The target is the UPF0102 protein EDC56_3938 from Sinobacterium: MFKDELHSSNRDPYEGAAEQYLRTKGLVLIERNFSVPCGEIDLIMSDKKHTIIFIEVKYRKHSSYGSGFDAVTKRKQDKLSKAANYFLLSHKLINHASCRFDIVSVSRQQGSNELTFDWLINAFEQSY

The starting design is a 77-residue minibinder: MRRRKIRLVIELLEDLLDEDHDPGSVVATLEEIIEFFEDDPEIYRELKALFEAFKADPGGDVRELVREMEEVLREGL

Computed backbone of the complex, before any changes:
């Protein structure tokens, strides 16, 4: 039981950085590291229009170009969609909320300790 | 709208059967899933009754409970 309460959020410092970045863009946190047997969502946030935004955070060790976005497979997209549906059902939002899926790629600038963020809005459509 | 919720939950239940999940985690998930139907008294009552019977049975099989709950939902389609 106690081990199940200690999820990967404590092991991925780039999720915290992505959260802060998105907060500076006006998003408001709803939940971190939402986990159900069918899948996980790194961040759940909302915008000023109350759109629910399900966010996958990825770290790219070295990238001046390229696409961490190509790494999100159809299988991963399906798992994210199922976890999102669970969230919406548990909050009575399934037929009432606008929602979308975003990806935030976090990378380190070459020669620097500073992080760079690449935010892909509407990265994929919900599979239902 | 009711049919969409039922179909989504059936898929969740089938996912619980497809992988080897921790039984305690499955029980907690099923308990939460029952509350998805608090606005449908007939389904809620049937799912709750199955869950309570499972809890009262020391030899209860959580995978059988999942299958039984799925059957109730399919009858609601």
């Amino acid at each position: 039981m106690f081990k199940d309460e200690l999820h990967s959020s404590n092991r991925d410092p780039y999720e915290g950085a992505a959260e802060q970045y998105l907060r500076t863009k006006g998003l408001v946190l709803i939940e971190r590291n939402f986990s159900v047997p069918c899948g996980e969502i790194d961040l759940i946030m909302s915008d000023k229009k109350h759109t629910i935004i399900f966010i996958e955070v990825k770290y790219r060790k070295h990238s001046s170009y390229g696409s961490g976005f190509d790494a999100v497979t159809k299988r991963k997209q399906d798992k994210l969609s199922k976890a999102a549906n669970y969230f919406l059902l548990s909050h009575k939002l399934i037929n009432h909320a606008s929602c979308r899926f975003d990806i935030v790629s976090v990378s380190r600038q070459q020669g620097s300790n500073e992080l760079t963020f690449d935010w892909l809005i509407n990265a994929f459509e919900q599979s239902y | 709208m009711r049919r969409r919720k039922i179909r989504l939950v059936i898929e969740l239940l089938e996912d619980l059967l497809d992988e080897d999940h921790d039984p305690g985690s499955v029980v907690a998930t099923l308990e939460e899933i029952i509350e998805f139907f608090e606005d449908d008294p007939e389904i809620y009552r049937e799912l709750k009754a199955l869950f309570e019977a499972f809890k009262a049975d020391p030899g209860g099989d959580v995978r059988e409970l999942v299958r039984e709950m799925e059957e109730v939902l399919r009858e609601g389609l």

The site comprises a target helix carrying K79, K82, N85, Y86, L89 and S90, flanked by loops holding P37 and C38, and K92, I94 and N95. The binder meets it with its first two helices and their adjoining loops. All structures and outcomes here are computed, and none has been checked by experiment.

The first design makes M1S/F36M. Binder M1 rests against target N95, while F36, in helix 2, covers target Y86, L89 and S90. The model says the pair weakens the interface, so the starting design stays. No reliable bound structure emerges, and the effects of the two mutations cannot be separated here.

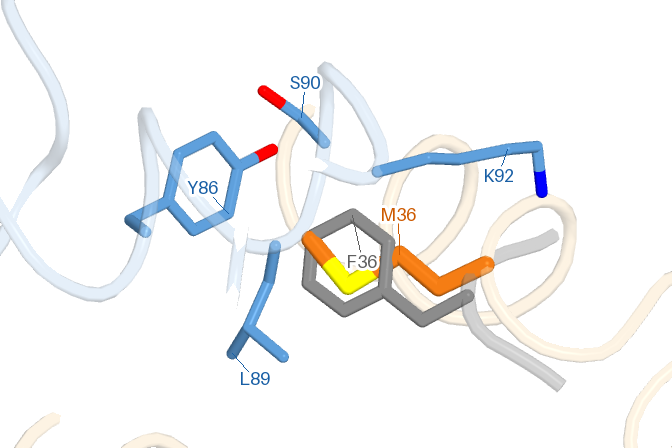
F36M beside target Y86, L89 and S90, with the old side chain gray, the new one orange and target residues blue. Dashes in these pictures mark polar contacts in a single prediction; some don't hold up in repeat predictions, and the text doesn't count them.

The next design carries L12F/E38D. Binder L12, in helix 1, touches target C38 and Y86, and loop residue E38 forms a salt bridge with target K92. Edited this way, the binder is predicted to bind more strongly, and both mutations are kept. F12 and D38 retain those partners, although binder E19 loses its salt bridge to target K79. The larger aromatic ring may better fill the space between C38 and Y86.

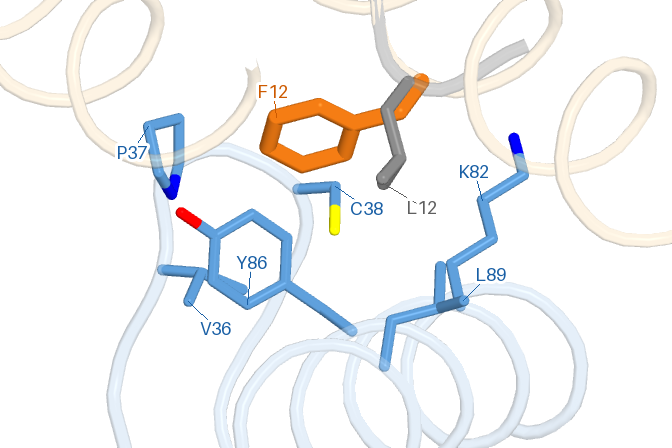
L12F among target V36, P37, C38 and Y86.

K5R/L8S/E11N alters helix 1, where K5 lies against target L89, L8 contacts N85 and L89, and E11 grazes K82. Versus the best design so far, it is predicted to bind far worse and is dropped. The model cannot place it with confidence. Losing leucine's nonpolar bulk is a plausible cause, though the other mutations may contribute.

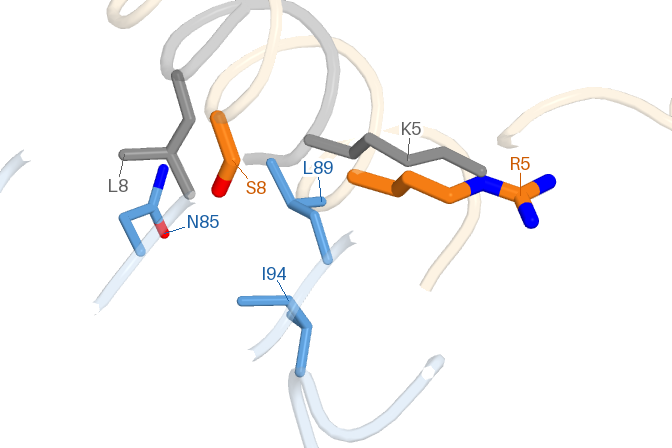
L8S and K5R near target N85, L89 and I94.

K5G/L8I/D38L changes the same K5 and L8 over target L89, along with the binder aspartate paired with target K92. This variant is a worse predicted binder and is set aside. I8 adds target I94, but G5 hardly reaches L89 and L38 makes no lasting contact. Binder D39 takes over the K92 salt bridge, while E35 loses its backbone hydrogen bond to that lysine. Glycine's poor helix propensity or the altered loop could explain the loss.

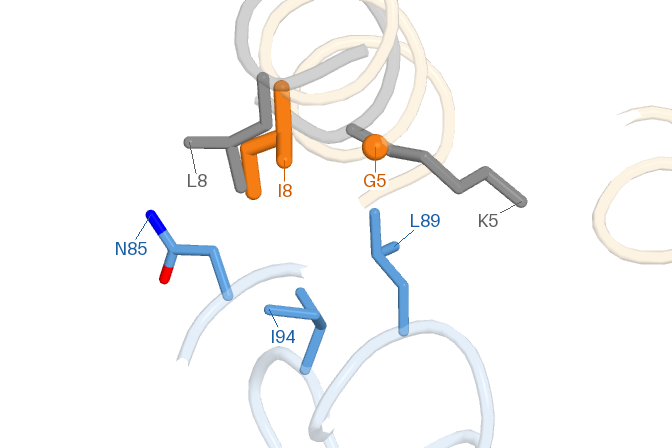
L8I and K5G near target N85, L89 and I94.

In R4Y/E11F/F36D, the binder gives up an arginine that touches target I94 and hydrogen-bonds to N95, a glutamate skimming K82, and the ring over Y86, L89 and S90. The model says this greatly weakens the interface, and the design is discarded. No dependable complex results. A charge on that largely nonpolar patch is probably costly, but F36D is not tested alone.

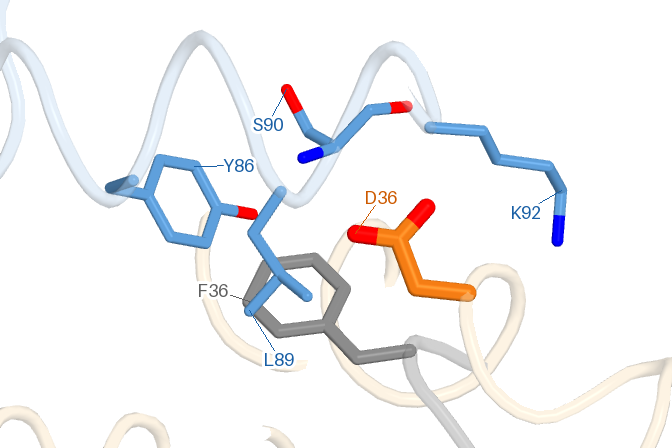
F36D facing target Y86, L89 and S90.

E32I replaces a helix 2 glutamate that both lies against target Y86 and hydrogen-bonds to it. With this single mutation, the binder is expected to bind far less strongly, so E32 stays. The binding mode becomes uncertain. Isoleucine's side chain cannot hydrogen-bond, which suggests that Y86 needs a polar partner here.

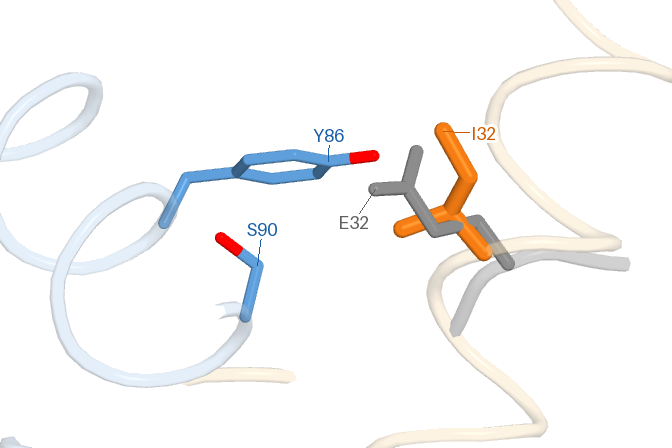
E32I next to target Y86 and S90.

D15A removes a helix 1 aspartate that leans on target K82 and forms a salt bridge with it. Against the best design so far, it binds better in the model and is carried forward. A15 touches both C38 and K82. Binder F12 now reaches target V36, binder H21 hydrogen-bonds to the backbone of target P37, and the E19 salt bridge to K79 returns. The small, helix-friendly alanine probably lets the binder settle closer to the target loop, outweighing the lost charge pair.

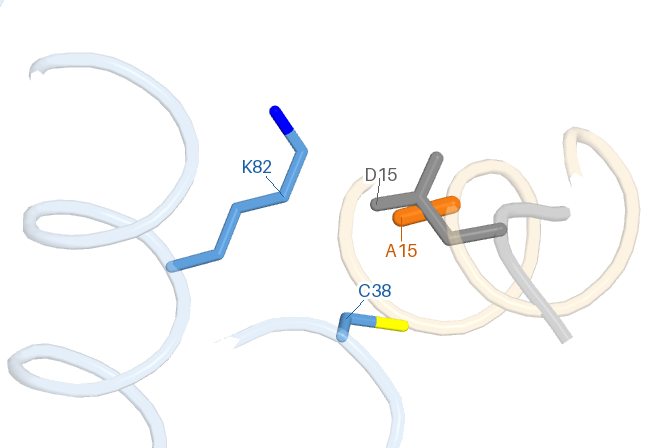
D15A with target C38 and K82.

E32I/I34V changes the glutamate bonded to target Y86 together with a helix 2 isoleucine that has no stable target contact. The variant is a far worse predicted binder and is not kept. It has no trustworthy placement, as with E32I alone, so that mutation is likely enough to explain the result.

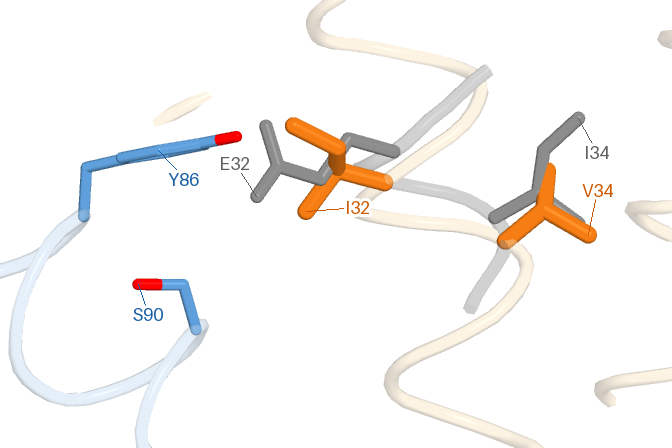
E32I and I34V with target Y86 and S90.

E11D/F36M/K55R involves binder E11 at the edge of target K82, F36 on Y86, L89 and S90, and K55 in helix 3, off the interface. The model says the combination weakens the interface, and it is dropped. D11 brushes target K82 and Y128, R55 stays out of contact, and M36 keeps the ring's partners. Binder E35 loses its backbone hydrogen bond to target K92, which may contribute.

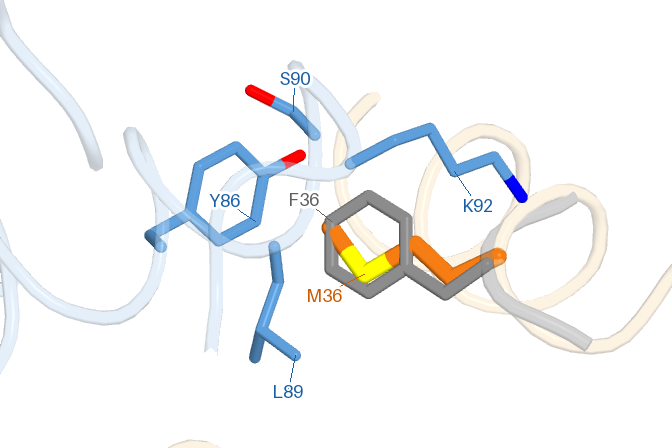
F36M against target Y86, L89, S90 and K92.

F36M alone replaces just the ring lying on target Y86, L89 and S90. So edited, the binder is predicted to bind less strongly, and F36 remains. Methionine touches the same residues, but the E35 backbone bond to K92 again disappears. A flat, rigid ring seems to seat this end of helix 2 better than a flexible chain, which could also explain both earlier designs containing F36M.

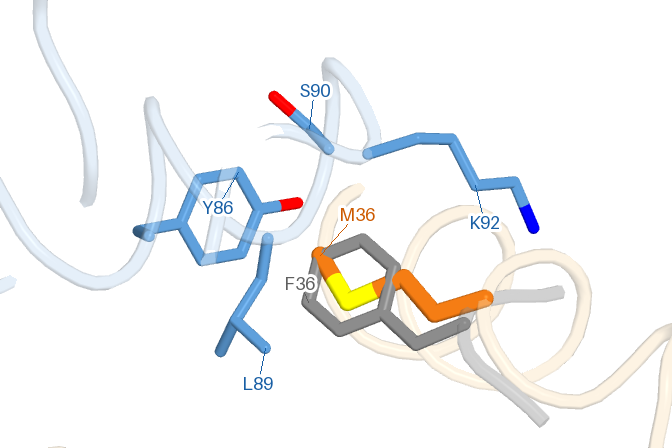
F36M with target Y86, L89, S90 and K92.

E11D/L16V/T29S shortens three binder side chains: E11, marginally touching target K82; L16, in helix 1, on P37 and C38; and T29, in helix 2, on P37 and Y86. Versus the best design so far, it is predicted to bind better, and all three mutations are kept. D11 remains peripheral, V16 retains only C38, and S29 adds a backbone hydrogen bond to Y86. Binder F12 and V26 gain contact with target P37. Less bulk may let the proline nestle between the helices, though no single mutation can take the credit.

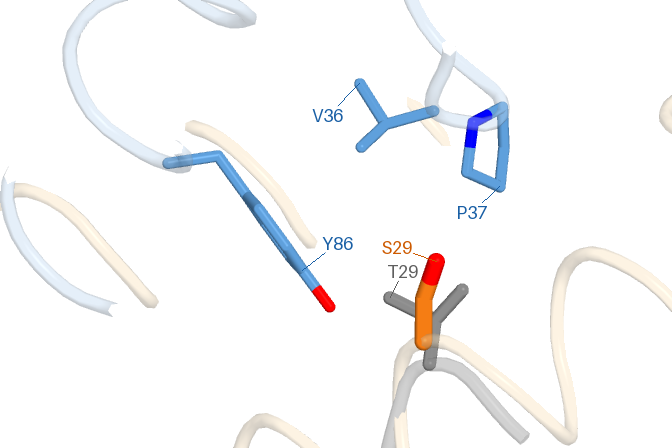
T29S beside target V36, P37 and Y86.

R4A/L8I removes the arginine engaging target I94 and N95 and reshapes the leucine now on N85 and I94. In the model, it is about as good a binder as the best design so far, which stands. A4 loses contact, while I8 adds target Y86 and L89 and binder D11 hydrogen-bonds to target Y128. Binder E19 loses salt bridges to target R75 and K79. The gains and losses may cancel.

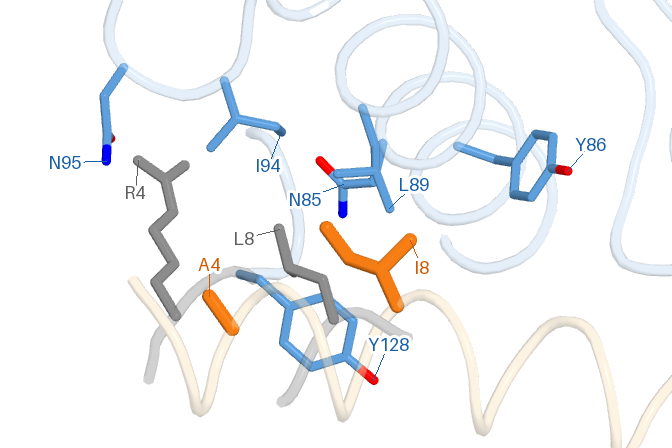
L8I and R4A near target N85, Y86, L89, I94 and N95.

M1S/F12I/F36S changes binder M1, faintly touching target N95, and two aromatic residues: F12 on V36, P37, C38 and Y86, and F36 on Y86, L89 and S90. The model says the interface is much weaker, and the design is discarded. No convincing complex forms, plausibly because both rings around Y86 are gone.

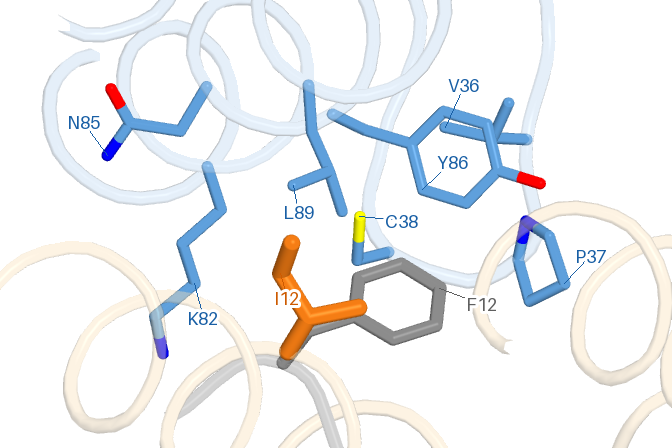
F12I among target V36, P37, C38 and Y86.

R7I/F12L/I33P alters binder R7, a helix 1 residue with no persistent partner, F12 between the target's P37 loop and Y86, and I33, also on Y86. With these mutations, the binder is expected to bind less strongly, so none is kept. I7 grazes target Y128, L12 lacks the V36 contact, and P33 still meets Y86. Reduced packing at position 12 and a proline straining helix 2 are both credible causes.

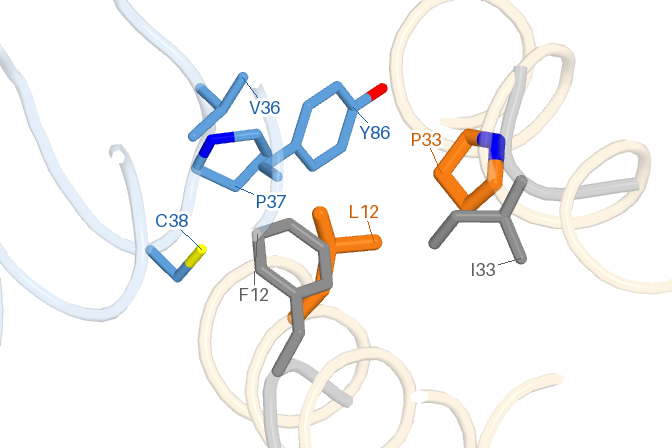
F12L and I33P with target V36, P37, C38 and Y86.

L8E/E19D replaces the leucine on target N85 and I94 and shortens the loop glutamate paired with target R75 and K79. Relative to the best design so far, predicted binding is far worse, and the pair is dropped. The model finds no secure orientation. Burying a charge at position 8 is the likelier cause, since R4A/L8I loses the E19 salt bridges with little net effect.

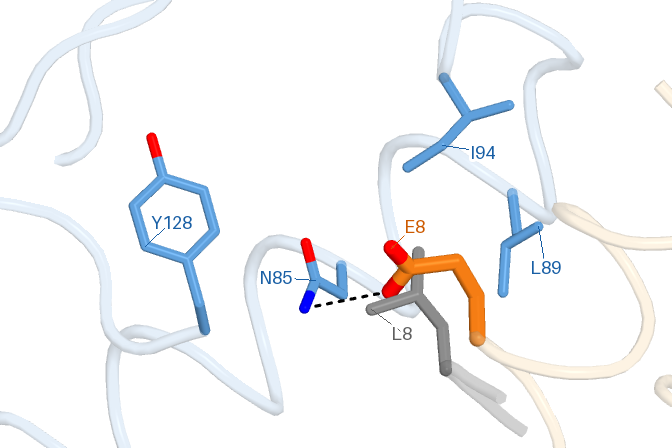
L8E near target N85, L89 and I94.

R4K exchanges the arginine on target I94 and N95 for another long, basic residue. The variant is predicted to be about as good a binder, and R4 stays. Lysine reproduces both the packing on I94 and the hydrogen bond to N95, which probably explains the tie.

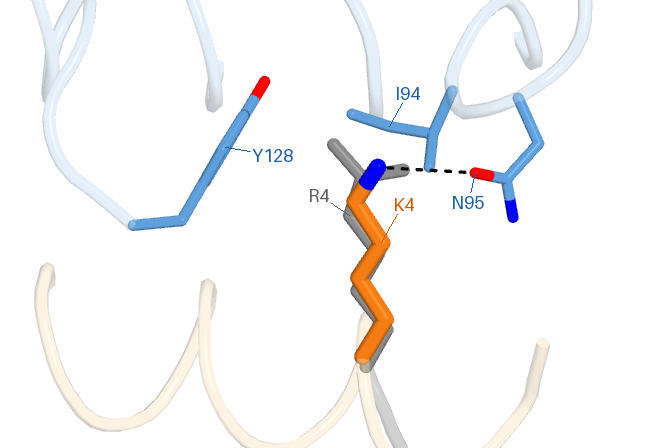
R4K beside target I94 and N95.

L8I/E32N changes the leucine on target N85 and I94 and the glutamate on Y86. The model says this leaves the interface about as strong, and neither mutation is adopted. I8 adds target L89, while N32 keeps the hydrogen bond to Y86 without the packing. Set beside E32I, this suggests that hydrogen bonding matters more than charge at position 32.

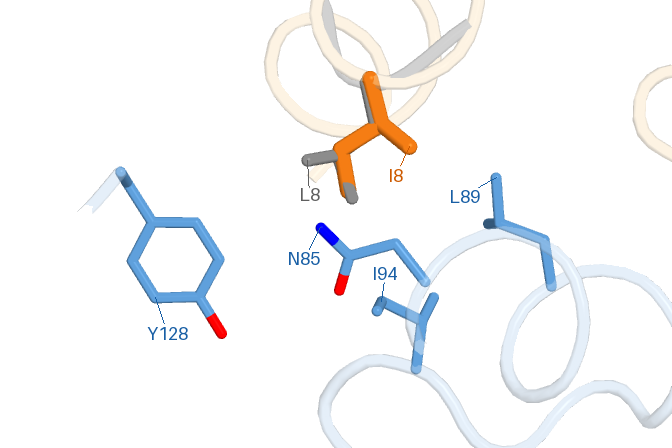
L8I with target N85, L89 and I94.

R7S trims a helix 1 arginine that has no regular contact with the target. Edited this way, the binder is expected to bind about as strongly, and R7 is retained. Serine finds no partner either, consistent with a position outside the interface.

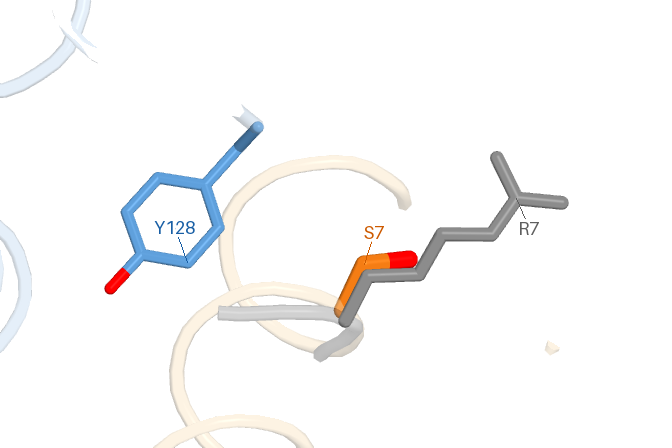
R7S with target Y128.

S29A removes the hydroxyl from a binder residue that touches target P37 and Y86 and makes a backbone hydrogen bond to the tyrosine. Versus the best design so far, it binds about equally well in the model, and S29 stays. Alanine preserves these contacts, so the hydroxyl appears dispensable.

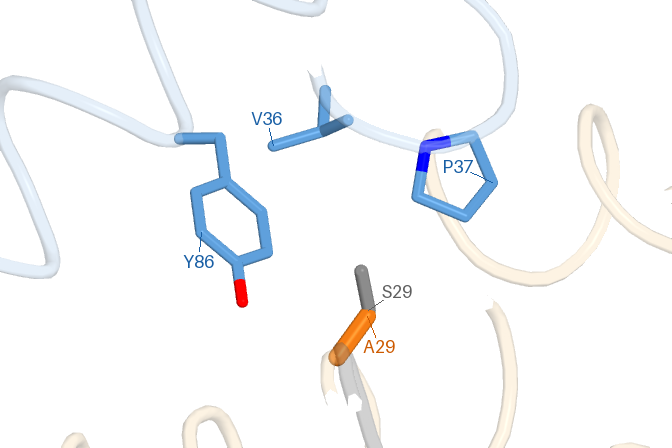
S29A beside target V36, P37 and Y86.

The best design overall carries E11D/L12F/D15A/L16V/T29S/E38D and is predicted to bind far better than the start, with a confidently modelled interface: MRRRKIRLVIDFLEAVLDEDHDPGSVVASLEEIIEFFDDDPEIYRELKALFEAFKADPGGDVRELVREMEEVLREGL

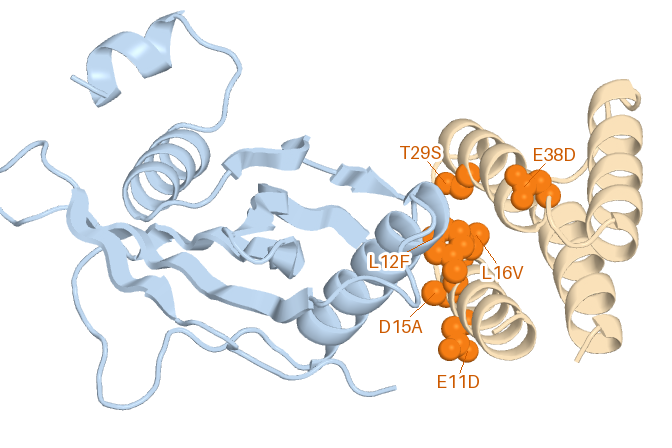
The whole final complex, with the target pale blue, the binder pale orange and side chains that differ from the start as orange spheres.

The predictions favor a binder that surrounds target Y86 and fits closely against the V36 to C38 loop. That means phenylalanine at binder positions 12 and 36, a hydrogen-bonding side chain such as glutamate or asparagine at 32, and leucine or isoleucine at 8, facing target N85, L89 and I94. Small residues suit the approach to the loop: alanine at 15, serine or alanine at 29, and perhaps valine at 16, which is tested only in combination. At the rim, acidic binder residues 19 and 38 pair with basic target residues, though their individual value is unproven. Position 4 accepts lysine, and position 7 accepts serine.

The predictions disfavor isoleucine at 32 and methionine at 36, and they prefer a close fit at 15 to a salt bridge there. Combined mutations also argue against serine or an acidic residue at 8 or 36, smaller side chains at 12, and glycine or proline within the contacting helices.